The target was a DUF1579 domain-containing protein from Flavobacteriaceae, possibly one domain of a longer chain. Its binding site lay mostly on beta strands, where aromatic and acidic side chains mingled, with loops around the edges.

Target sequence: MTKTIDSRFVGKWKGSDEGKVIPGQINFWMMHRKINGTFEIIFETHYEDGTAEQFFETGNWYVIDDVFYEYRESDEQTDAYQFEFLSPQIIQFIEINSDNENLYIFKDYKLIEN

Starting nanobody: QVQLVESGGGVVQAGGSLRLSCAASGSIAGFSIYAWYRQAPGNVRRLVAAITRDVGVTNYEDSVRGRFTISRDNAENTVSLQMNSLKPEDTAIYYCNVSRPTRGSGSGGDSWGQGTQVTVSS

Predicted structure:
């Protein structure tokens, strides 16, 4: 199986878990996927009291057989997602291998460069 | 890798108190959440309390709210759980955890301590 760099995923994207994952928190991200198969991501977590925290993450991304893979350098774990381009500017991801009984879906929205 | 060392468990009578402590060391950059989980015999591991490292926002499981207090010391990279008014149903192995958000439904970067036994006799 061959890792590929699908250029449609390249660029700067934002998204959110919409508060669906951890009670009392909403996580937002700004994702920068690069053509060389690396990414940089800034997470911003918002709490019920109105405070927020950020942290930075890096890693690698690639596609194998129409499955999107995301490897995090910090913990050396790889997540897998099915995906669908709803438009050239909106990617829907569906989590694979979740231990939860519930399906988890999130989206990346392409940022307008400024 | 993050290494976590727990202390403070033991045996106590109902109504008593214990204080758990957990020291984090190693590659601690990037984690943002300290937590305590517990696992009673025959049950899944469940969240007890969590606190954010930078701003100190807390979250508690309903059954411990008002009895347990989570706190952290960022200079020493430690998290503590003060457990008051202990009940027999609090008997469990307590695990220290550090984590961060991911894009998925699970926590990322999870590191776990080996656990410390808390036993509350009636």
């Amino acid at each position: 199986m061959t890792k590929t760099i699908d250029s449609r995923f390249v660029g700067k994207w934002k998204g959110s878990d919409e508060g669906k994952v951890i009670p009392g928190q909403i996580n937002f991200w700004m994702m920068h996927r690069k053509i060389n198969g690396t990414f940089e991501i800034i997470f911003e977590t918002h709490y019920e009291d109105g405070t927020a925290e950020q942290f930075f993450e890096t890693g690698n991304w690639y596609v194998i057989d129409d499955v999107f893979y995301e490897y995090r350098e910090s913990d050396e774990q790889t997540d897998a997602y099915q995906f669908e381009f709803l438009s050239p500017q909106i990617i829907q991801f569906i989590e694979i291998n979740s231990d939860n009984e519930n399906l988890y879906i999130f989206k990346d929205y392409k940022l307008i460069e400024n | 890798q993050v290494q976590l060392v727990e202390s403070g468990g033991g045996v106590v009578q109902a109504g008593g108190s214990l204080r758990l402590s957990c020291a984090a060391s190693g590659s601690i950059a990037g984690f943002s959440i300290y937590a305590w989980y517990r696992q009673a015999p025959g049950n899944v591991r469940r969240l007890v309390a969590a606190i954010t490292r930078d701003v100190g926002v807390t979250n508690y499981e309903d059954s411990v709210r008002g009895r347990f207090t989570i706190s952290r010391d960022n200079a020493e990279n430690t998290v503590s759980l003060q457990m008051n008014s202990l009940k027999p149903e609090d008997t469990a192995i307590y695990y220290c955890n550090v984590s961060r958000p991911t894009r998925g439904s699970g926590s990322g970067g999870d590191s776990w301590g080996q656990g410390t036994q808390v036993t509350v006799s009636s």

All structures and outcomes here were computed, and none was tested in the lab. Numbering runs sequentially along each chain, without an antibody scheme. Each mutant was compared with the parent, the best design up to that point. Swapped residues belong to the nanobody, and the partners they touch belong to the target.

## Mutant 1: Thr102Asp

Thr102, in CDR3, rested against the target's Arg72. Swapping it for aspartate was predicted to be harmful, and the model could not place the nanobody reliably. An acid might seem a good match for arginine, but the target's Asp79 was also nearby and may have repelled it.

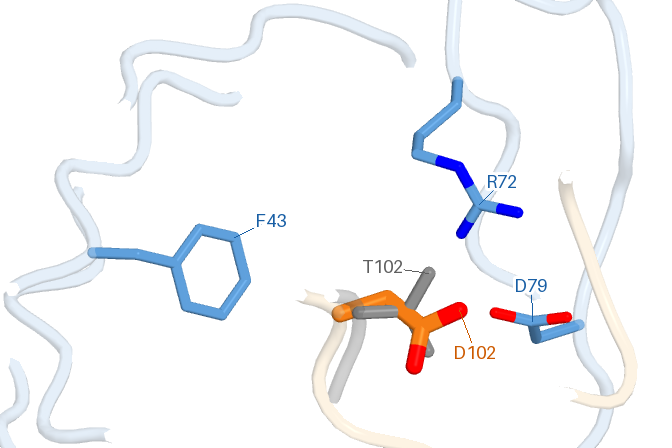
Thr102Asp near the target's Phe43, Arg72 and Asp79, with the old side chain gray, the new one orange and target residues blue. Dashes in these pictures mark polar contacts in a single prediction; the text follows the consensus of the predictions, so the two can differ.

## Mutant 2: Val55Ser/Arg100Pro/Arg103Tyr

Val55 lay against Glu53 and hydrogen-bonded to it through the backbone. Arg100 touched Phe55 and Ser74 and formed a salt bridge with Glu57. Arg103 reached among Trp29, Met31, Ile41, Phe43 and Phe106 to pair with Glu70 and Asp108.

This mutant ranked far worse, with no dependable binding mode. Removing both arginines from an acidic site was a plausible cause, though the swaps could not be judged separately.

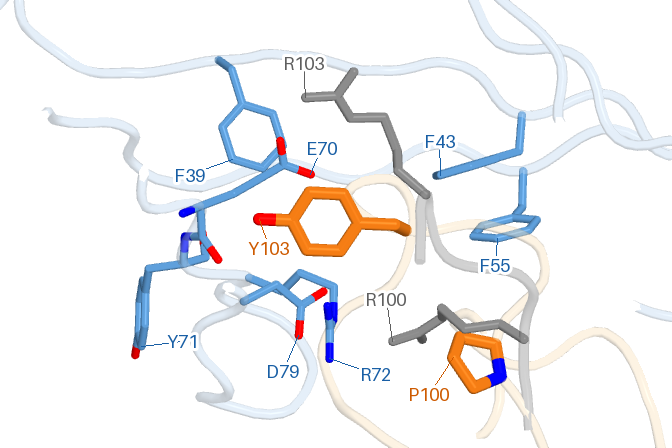
Arg103Tyr and Arg100Pro, overlaid on the parent's pose, with target residues including Phe43, Phe55, Glu70 and Arg72.

## Mutant 3: Thr52Arg/Asp54Arg/Gly104Met/Asp110Glu

In CDR2, Thr52 touched Tyr47 and hydrogen-bonded to Glu53, which Asp54 only grazed. In CDR3, Gly104 made a backbone hydrogen bond to Tyr81, while Asp110 had no lasting partner. The combination was a predicted gain and became the parent.

The nanobody shifted. Arg52 formed salt bridges with Asp49 and Glu53, Arg54 bonded to the backbone of Gln54 and leaned on Phe55, and Met104 settled against Asp79, Tyr81 and Glu95. Glu110 remained unengaged. Better charge matching and fuller packing may both have contributed.

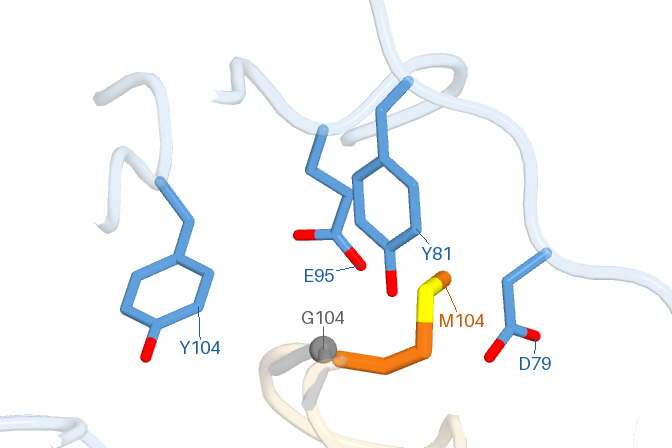
Gly104Met with the target's Asp79, Tyr81, Glu95 and Tyr104.

## Mutant 4: Ser32Ala/Val57Ile/Pro101Val/Gly106Ile

Ser32 sat against Phe55, and Pro101 against Phe43 and Phe55. Val57 and Gly106 merely brushed Asp49 and Val21, respectively. The mutant scored far below the parent, and its placement was uncertain. Replacing both a rigid proline and a flexible glycine may have disturbed the shape of CDR3.

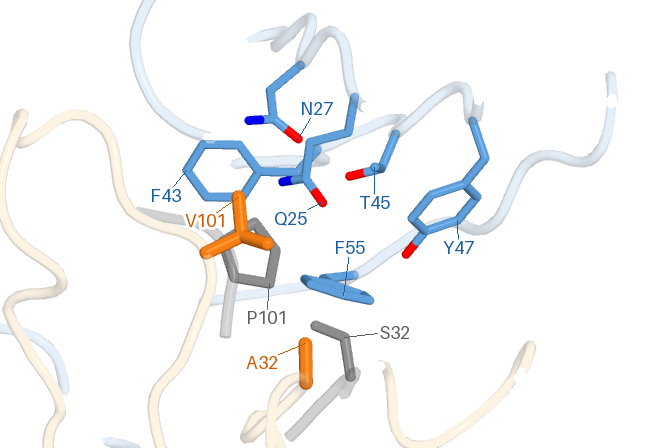
Pro101Val and Ser32Ala with target residues including Asn27, Phe43 and Phe55.

## Mutant 5: Val55Thr

Val55 now made only glancing contact with Glu53. Threonine, similar in shape but polar, ranked worse. It touched Glu53 just as lightly, while the nanobody's Arg52 lost its salt bridge to that residue, so the cost may have been indirect.

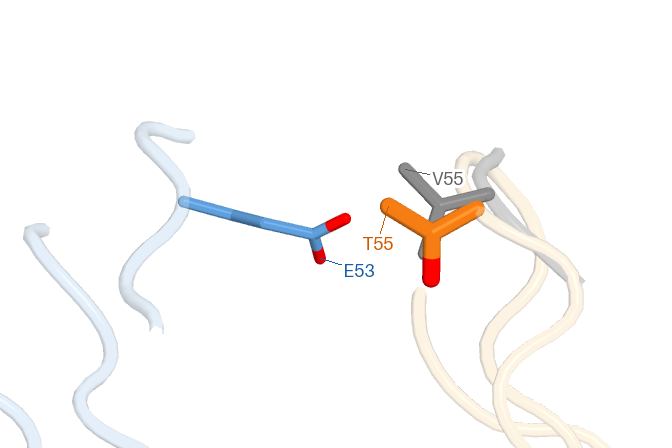
Val55Thr beside the target's Glu53.

## Mutant 6: Arg52His/Pro101Met/Arg103Glu

Arg52 paired with Asp49 and Glu53, Pro101 lay on Phe43 and Phe55, and Arg103 paired with Glu70 and Asp108. Changing them together brought a large predicted loss and left no trustworthy pose. The charge reversal at 103 was an obvious suspect, since glutamate would face acidic partners, but it was not tested alone.

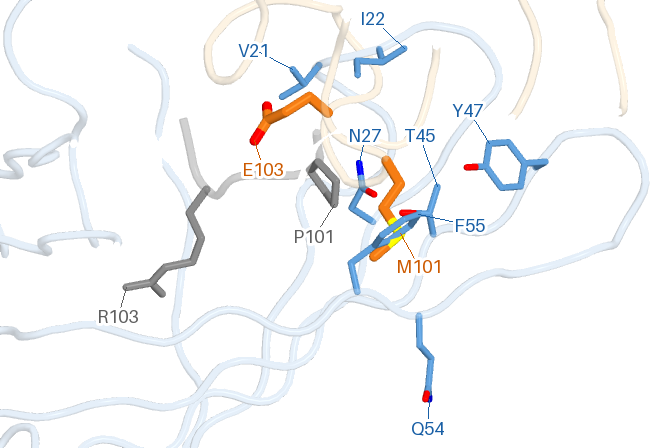
Arg103Glu and Pro101Met, overlaid on the parent's pose, with target residues including Asn27, Tyr47 and Phe55.

## Mutant 7: Arg54Tyr

Arg54 hydrogen-bonded to the backbone of Gln54 and rested on Phe55. The swap was predicted to be damaging. Tyrosine kept the Phe55 contact but lost the bond, and new hydrogen bonds from the nanobody's Gln1 and Ser27 did not compensate. Arginine's charge and flexible reach probably suited this acidic neighborhood better.

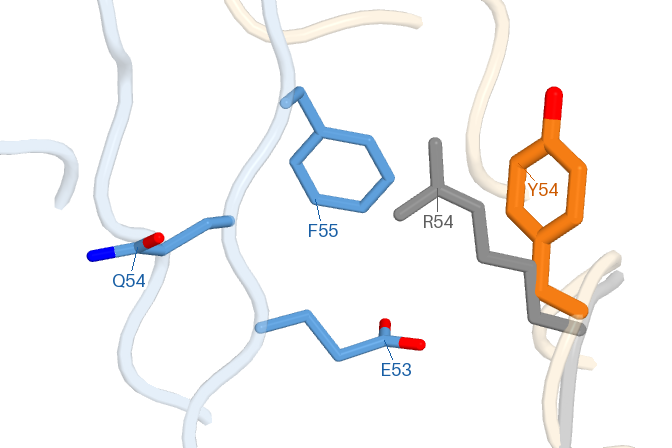
Arg54Tyr with the target's Glu53, Gln54 and Phe55.

## Mutant 8: Arg52Thr

Arg52 touched Tyr47 and hydrogen-bonded to Thr51, besides bridging to Asp49 and Glu53. Restoring the original threonine was predicted to be advantageous, and this mutant took over as parent.

Thr52 only skimmed Ile22 and Pro23, but the pose moved. The nanobody's Arg53 took up the salt bridge with Glu53, its Ser32 bonded to Gln25, and its Ile33 met Ile22. The gain seemed to come from this rearrangement.

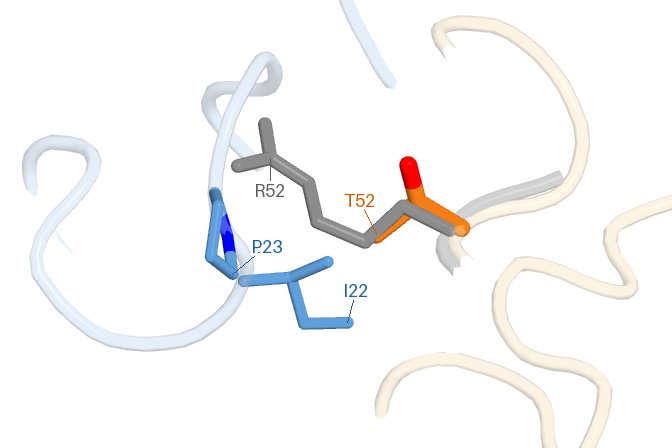
Arg52Thr, with the old binder overlaid on the new pose, near the target's Ile22 and Pro23.

## Mutant 9: Ile33Thr

Ile33, in CDR1, nestled against the target's Ile22. With threonine there, the design ranked far worse. Thr33 still touched Ile22 and added a hydrogen bond to Gln25, but the nanobody's Arg53 lost Glu53 and its Arg54 lost Tyr47 and Thr51. This particular CDR2 arrangement may have depended on the bulkier isoleucine.

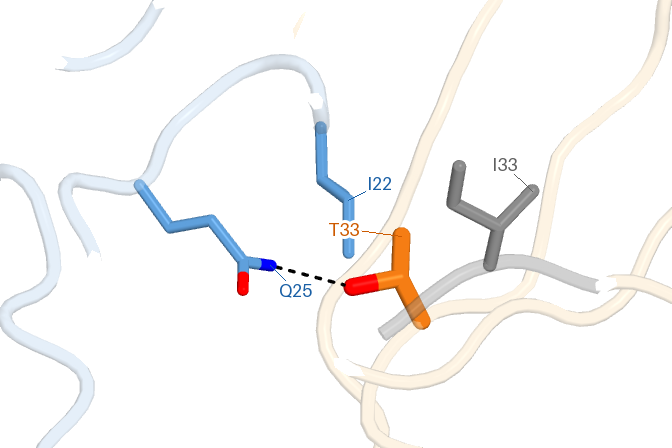
Ile33Thr with the target's Ile22 and Gln25.

## Mutant 10: Ser32Leu/Val57Ala/Arg100Leu/Met104Asn

Ser32 bonded to Gln25, Val57 touched Pro23, Arg100 contacted Phe55 and Glu57, and Met104 lay across Asp79, Tyr81 and Glu95. The set was predicted to be very harmful.

Both leucines touched Phe55, Ala57 met Tyr47, and Asn104 engaged only Asp79, where it made a hydrogen bond. Salt bridges from positions 100 and 53 of the nanobody vanished, and the new nonpolar contacts apparently could not replace them.

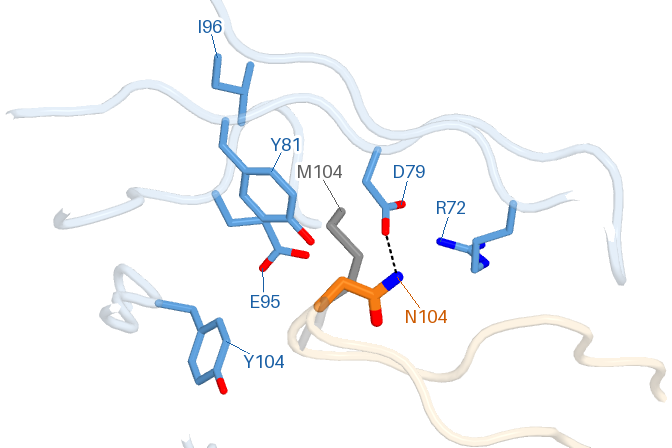
Met104Asn with target residues including Asp79, Tyr81 and Glu95.

## Mutant 11: Arg100Phe/Pro101Tyr/Ser105Met/Gly109Arg

Arg100 paired with Glu57, and Pro101 touched Asn27 and Phe55. Ser105 hydrogen-bonded to Glu95 and Asn100, while the backbone of Gly109 bonded to Asp75. The mutant scored below the parent.

Tyr101 spread from Asp17 to Phe55, Met105 reached Lys20 and Val21, and Arg109 paired with Glu57 and Asp75. However, Phe100 found no stable partner, position 105 lost its side-chain hydrogen bonds, and Arg109 approached the target's positive Arg72. These costs may have outweighed the added contacts.

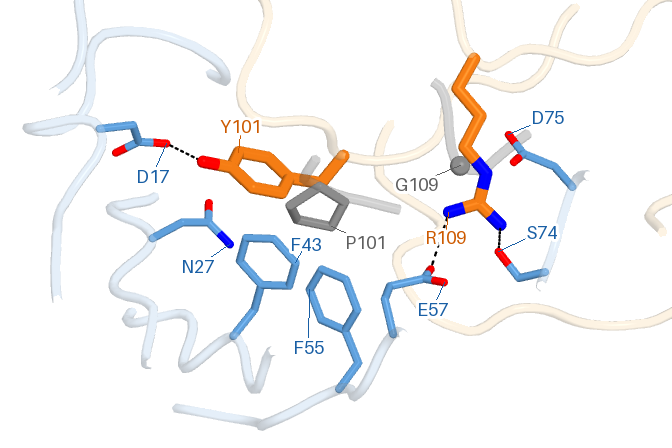
Pro101Tyr and Gly109Arg with target residues including Asp17, Phe55, Glu57 and Asp75.

## Mutant 12: Ile33Thr/Thr52Arg/Gly109Ala

Ile33 rested on Ile22, Thr52 skimmed Ile22 and Pro23, and Gly109 made its backbone bond to Asp75. Together the swaps were predicted to be helpful, giving a new parent.

The pose shifted again. Arg52 recovered Asp49 and Glu53, the nanobody's Arg54 returned to Gln54 and Phe55, Thr33 bonded to Gln25, and Ala109 lightly touched Val21 and Ile22. Thr33 had been a predicted loss alongside Thr52, so its effect probably depended on the surrounding residues and pose.

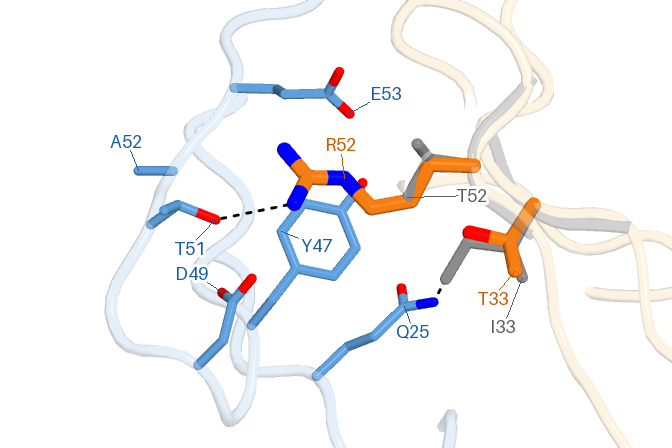
Thr52Arg and Ile33Thr, with the old binder overlaid on the new pose, and target residues including Gln25, Asp49 and Glu53.

## Mutant 13: Arg103Tyr

Arg103 lay among Trp29, Ile41, Phe43 and Phe106, pairing with Glu70 and Asp108 despite the target's nearby Arg33. This single swap was a large predicted loss.

Tyrosine kept the hydrophobic contacts and hydrogen-bonded to Glu70, but the salt bridges were gone, as was the backbone bond from the nanobody's Ser105 to Glu95. The pocket appeared to need positive charge as well as bulk.

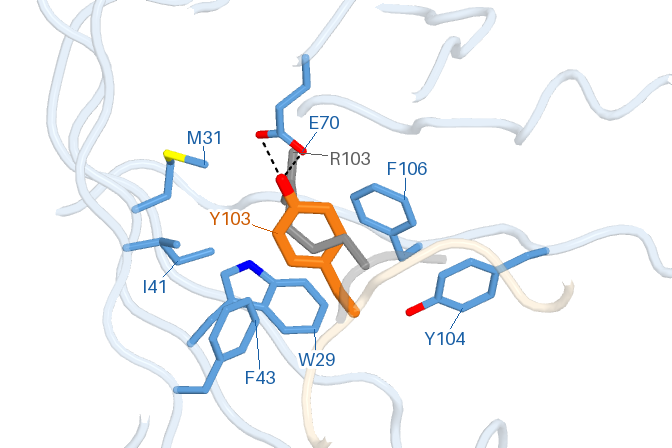
Arg103Tyr among target residues including Trp29, Phe43, Glu70 and Phe106.

## Mutant 14: Arg52Thr/Met104Gly/Ser105Gly

Arg52 held Asp49 and Glu53, and Met104 covered Asp79, Tyr81 and Glu95. Ser105 touched Val21 and Tyr104 and bonded to Glu95 and Ser98. Trimming them ranked worse.

The pose moved, Thr52 made little contact, and the nanobody's Arg53 again took Glu53. The glycines kept only backbone bonds, to Tyr81 and Glu95. Since Arg52Thr had once been a predicted gain, the stripped CDR3 side chains or the changed background may have been responsible.

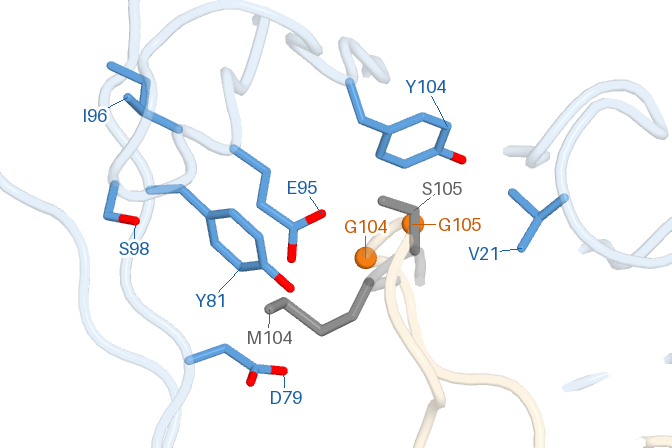
Met104Gly and Ser105Gly with target residues including Tyr81, Glu95, Ser98 and Tyr104.

## Mutant 15: Ser27Asp/Arg52Gly/Thr102Val

Ser27 bonded to the backbone of Ser74 and touched Asp75, Arg52 held its acidic partners, and Thr102 grazed Phe43, Arg72 and Asp79. The result scored far below the parent.

Asp27 and Gly52 had no persistent contacts, Val102 remained peripheral, and the nanobody's Ser107 lost its bonds to Asp99. Adding an acid near Asp75 while removing an arginine probably worsened the charge match.

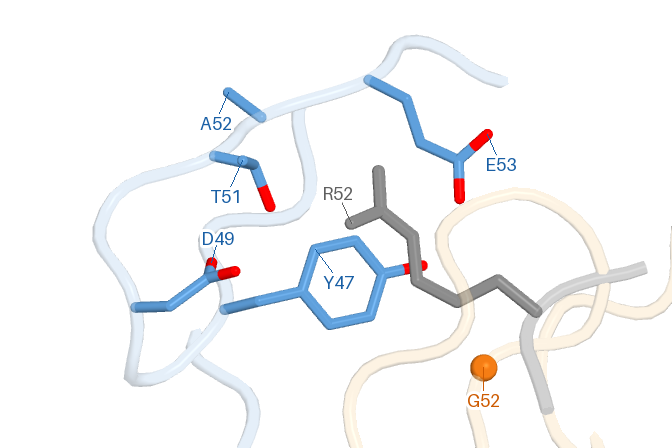
Arg52Gly with target residues including Tyr47, Asp49, Thr51 and Glu53.

## Mutant 16: Ala29Asn/Arg54Met/Ser99Ile/Arg103Ile

Ala29 had no regular partner, Arg54 engaged Gln54 and Phe55, Ser99 touched Ile22, and Arg103 filled its pocket. The swaps were predicted to be severely damaging, and no convincing pose emerged. Each of these arginines had already been costly to replace alone, so their removal was the likeliest cause.

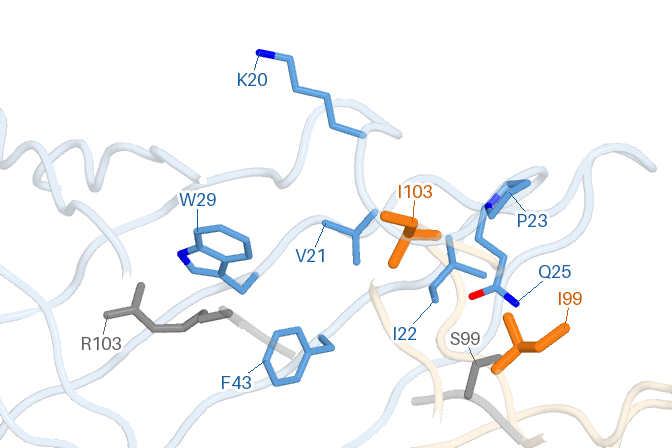
Arg103Ile and Ser99Ile, overlaid on the parent's pose, with target residues including Ile22, Trp29 and Phe43.

## The best design and what the predictions favored

Mutant 12 was the best overall, ranking far better than the start with a confidently predicted interface. It carried Ile33Thr/Thr52Arg/Asp54Arg/Gly104Met/Gly109Ala/Asp110Glu.

Final nanobody: QVQLVESGGGVVQAGGSLRLSCAASGSIAGFSTYAWYRQAPGNVRRLVAAIRRRVGVTNYEDSVRGRFTISRDNAENTVSLQMNSLKPEDTAIYYCNVSRPTRMSGSGAESWGQGTQVTVSS

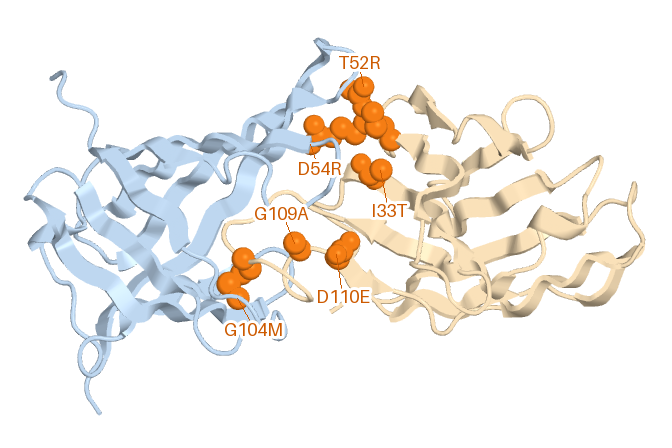
The final complex, with the target pale blue, the nanobody pale orange and side chains that differ from the start as orange spheres.

Above all, the predictions favored arginine at nanobody position 103, long enough to cross an aromatic pocket and charged to meet the target's Glu70 and Asp108. Arginine also outperformed tyrosine at 54. Arg52 served the target's Asp49 and Glu53 in the final pose, although threonine was preferred in an earlier background. Likewise, polar Thr33 fitted only in the company of other swaps.

Other preferences were less certain because those positions changed only in groups. In the nanobody's CDR3, they were a positive Arg100 toward Glu57 and Asp75, a compact Pro101 against Phe43 and Phe55, a long Met104 across Tyr81, and a hydrogen-bonding Ser105 beside Glu95.

The predictions argued against introducing acids near the target's acidic patches, replacing Val55 with a polar residue, and trading interface arginines for hydrophobic bulk, even when that bulk made new contacts.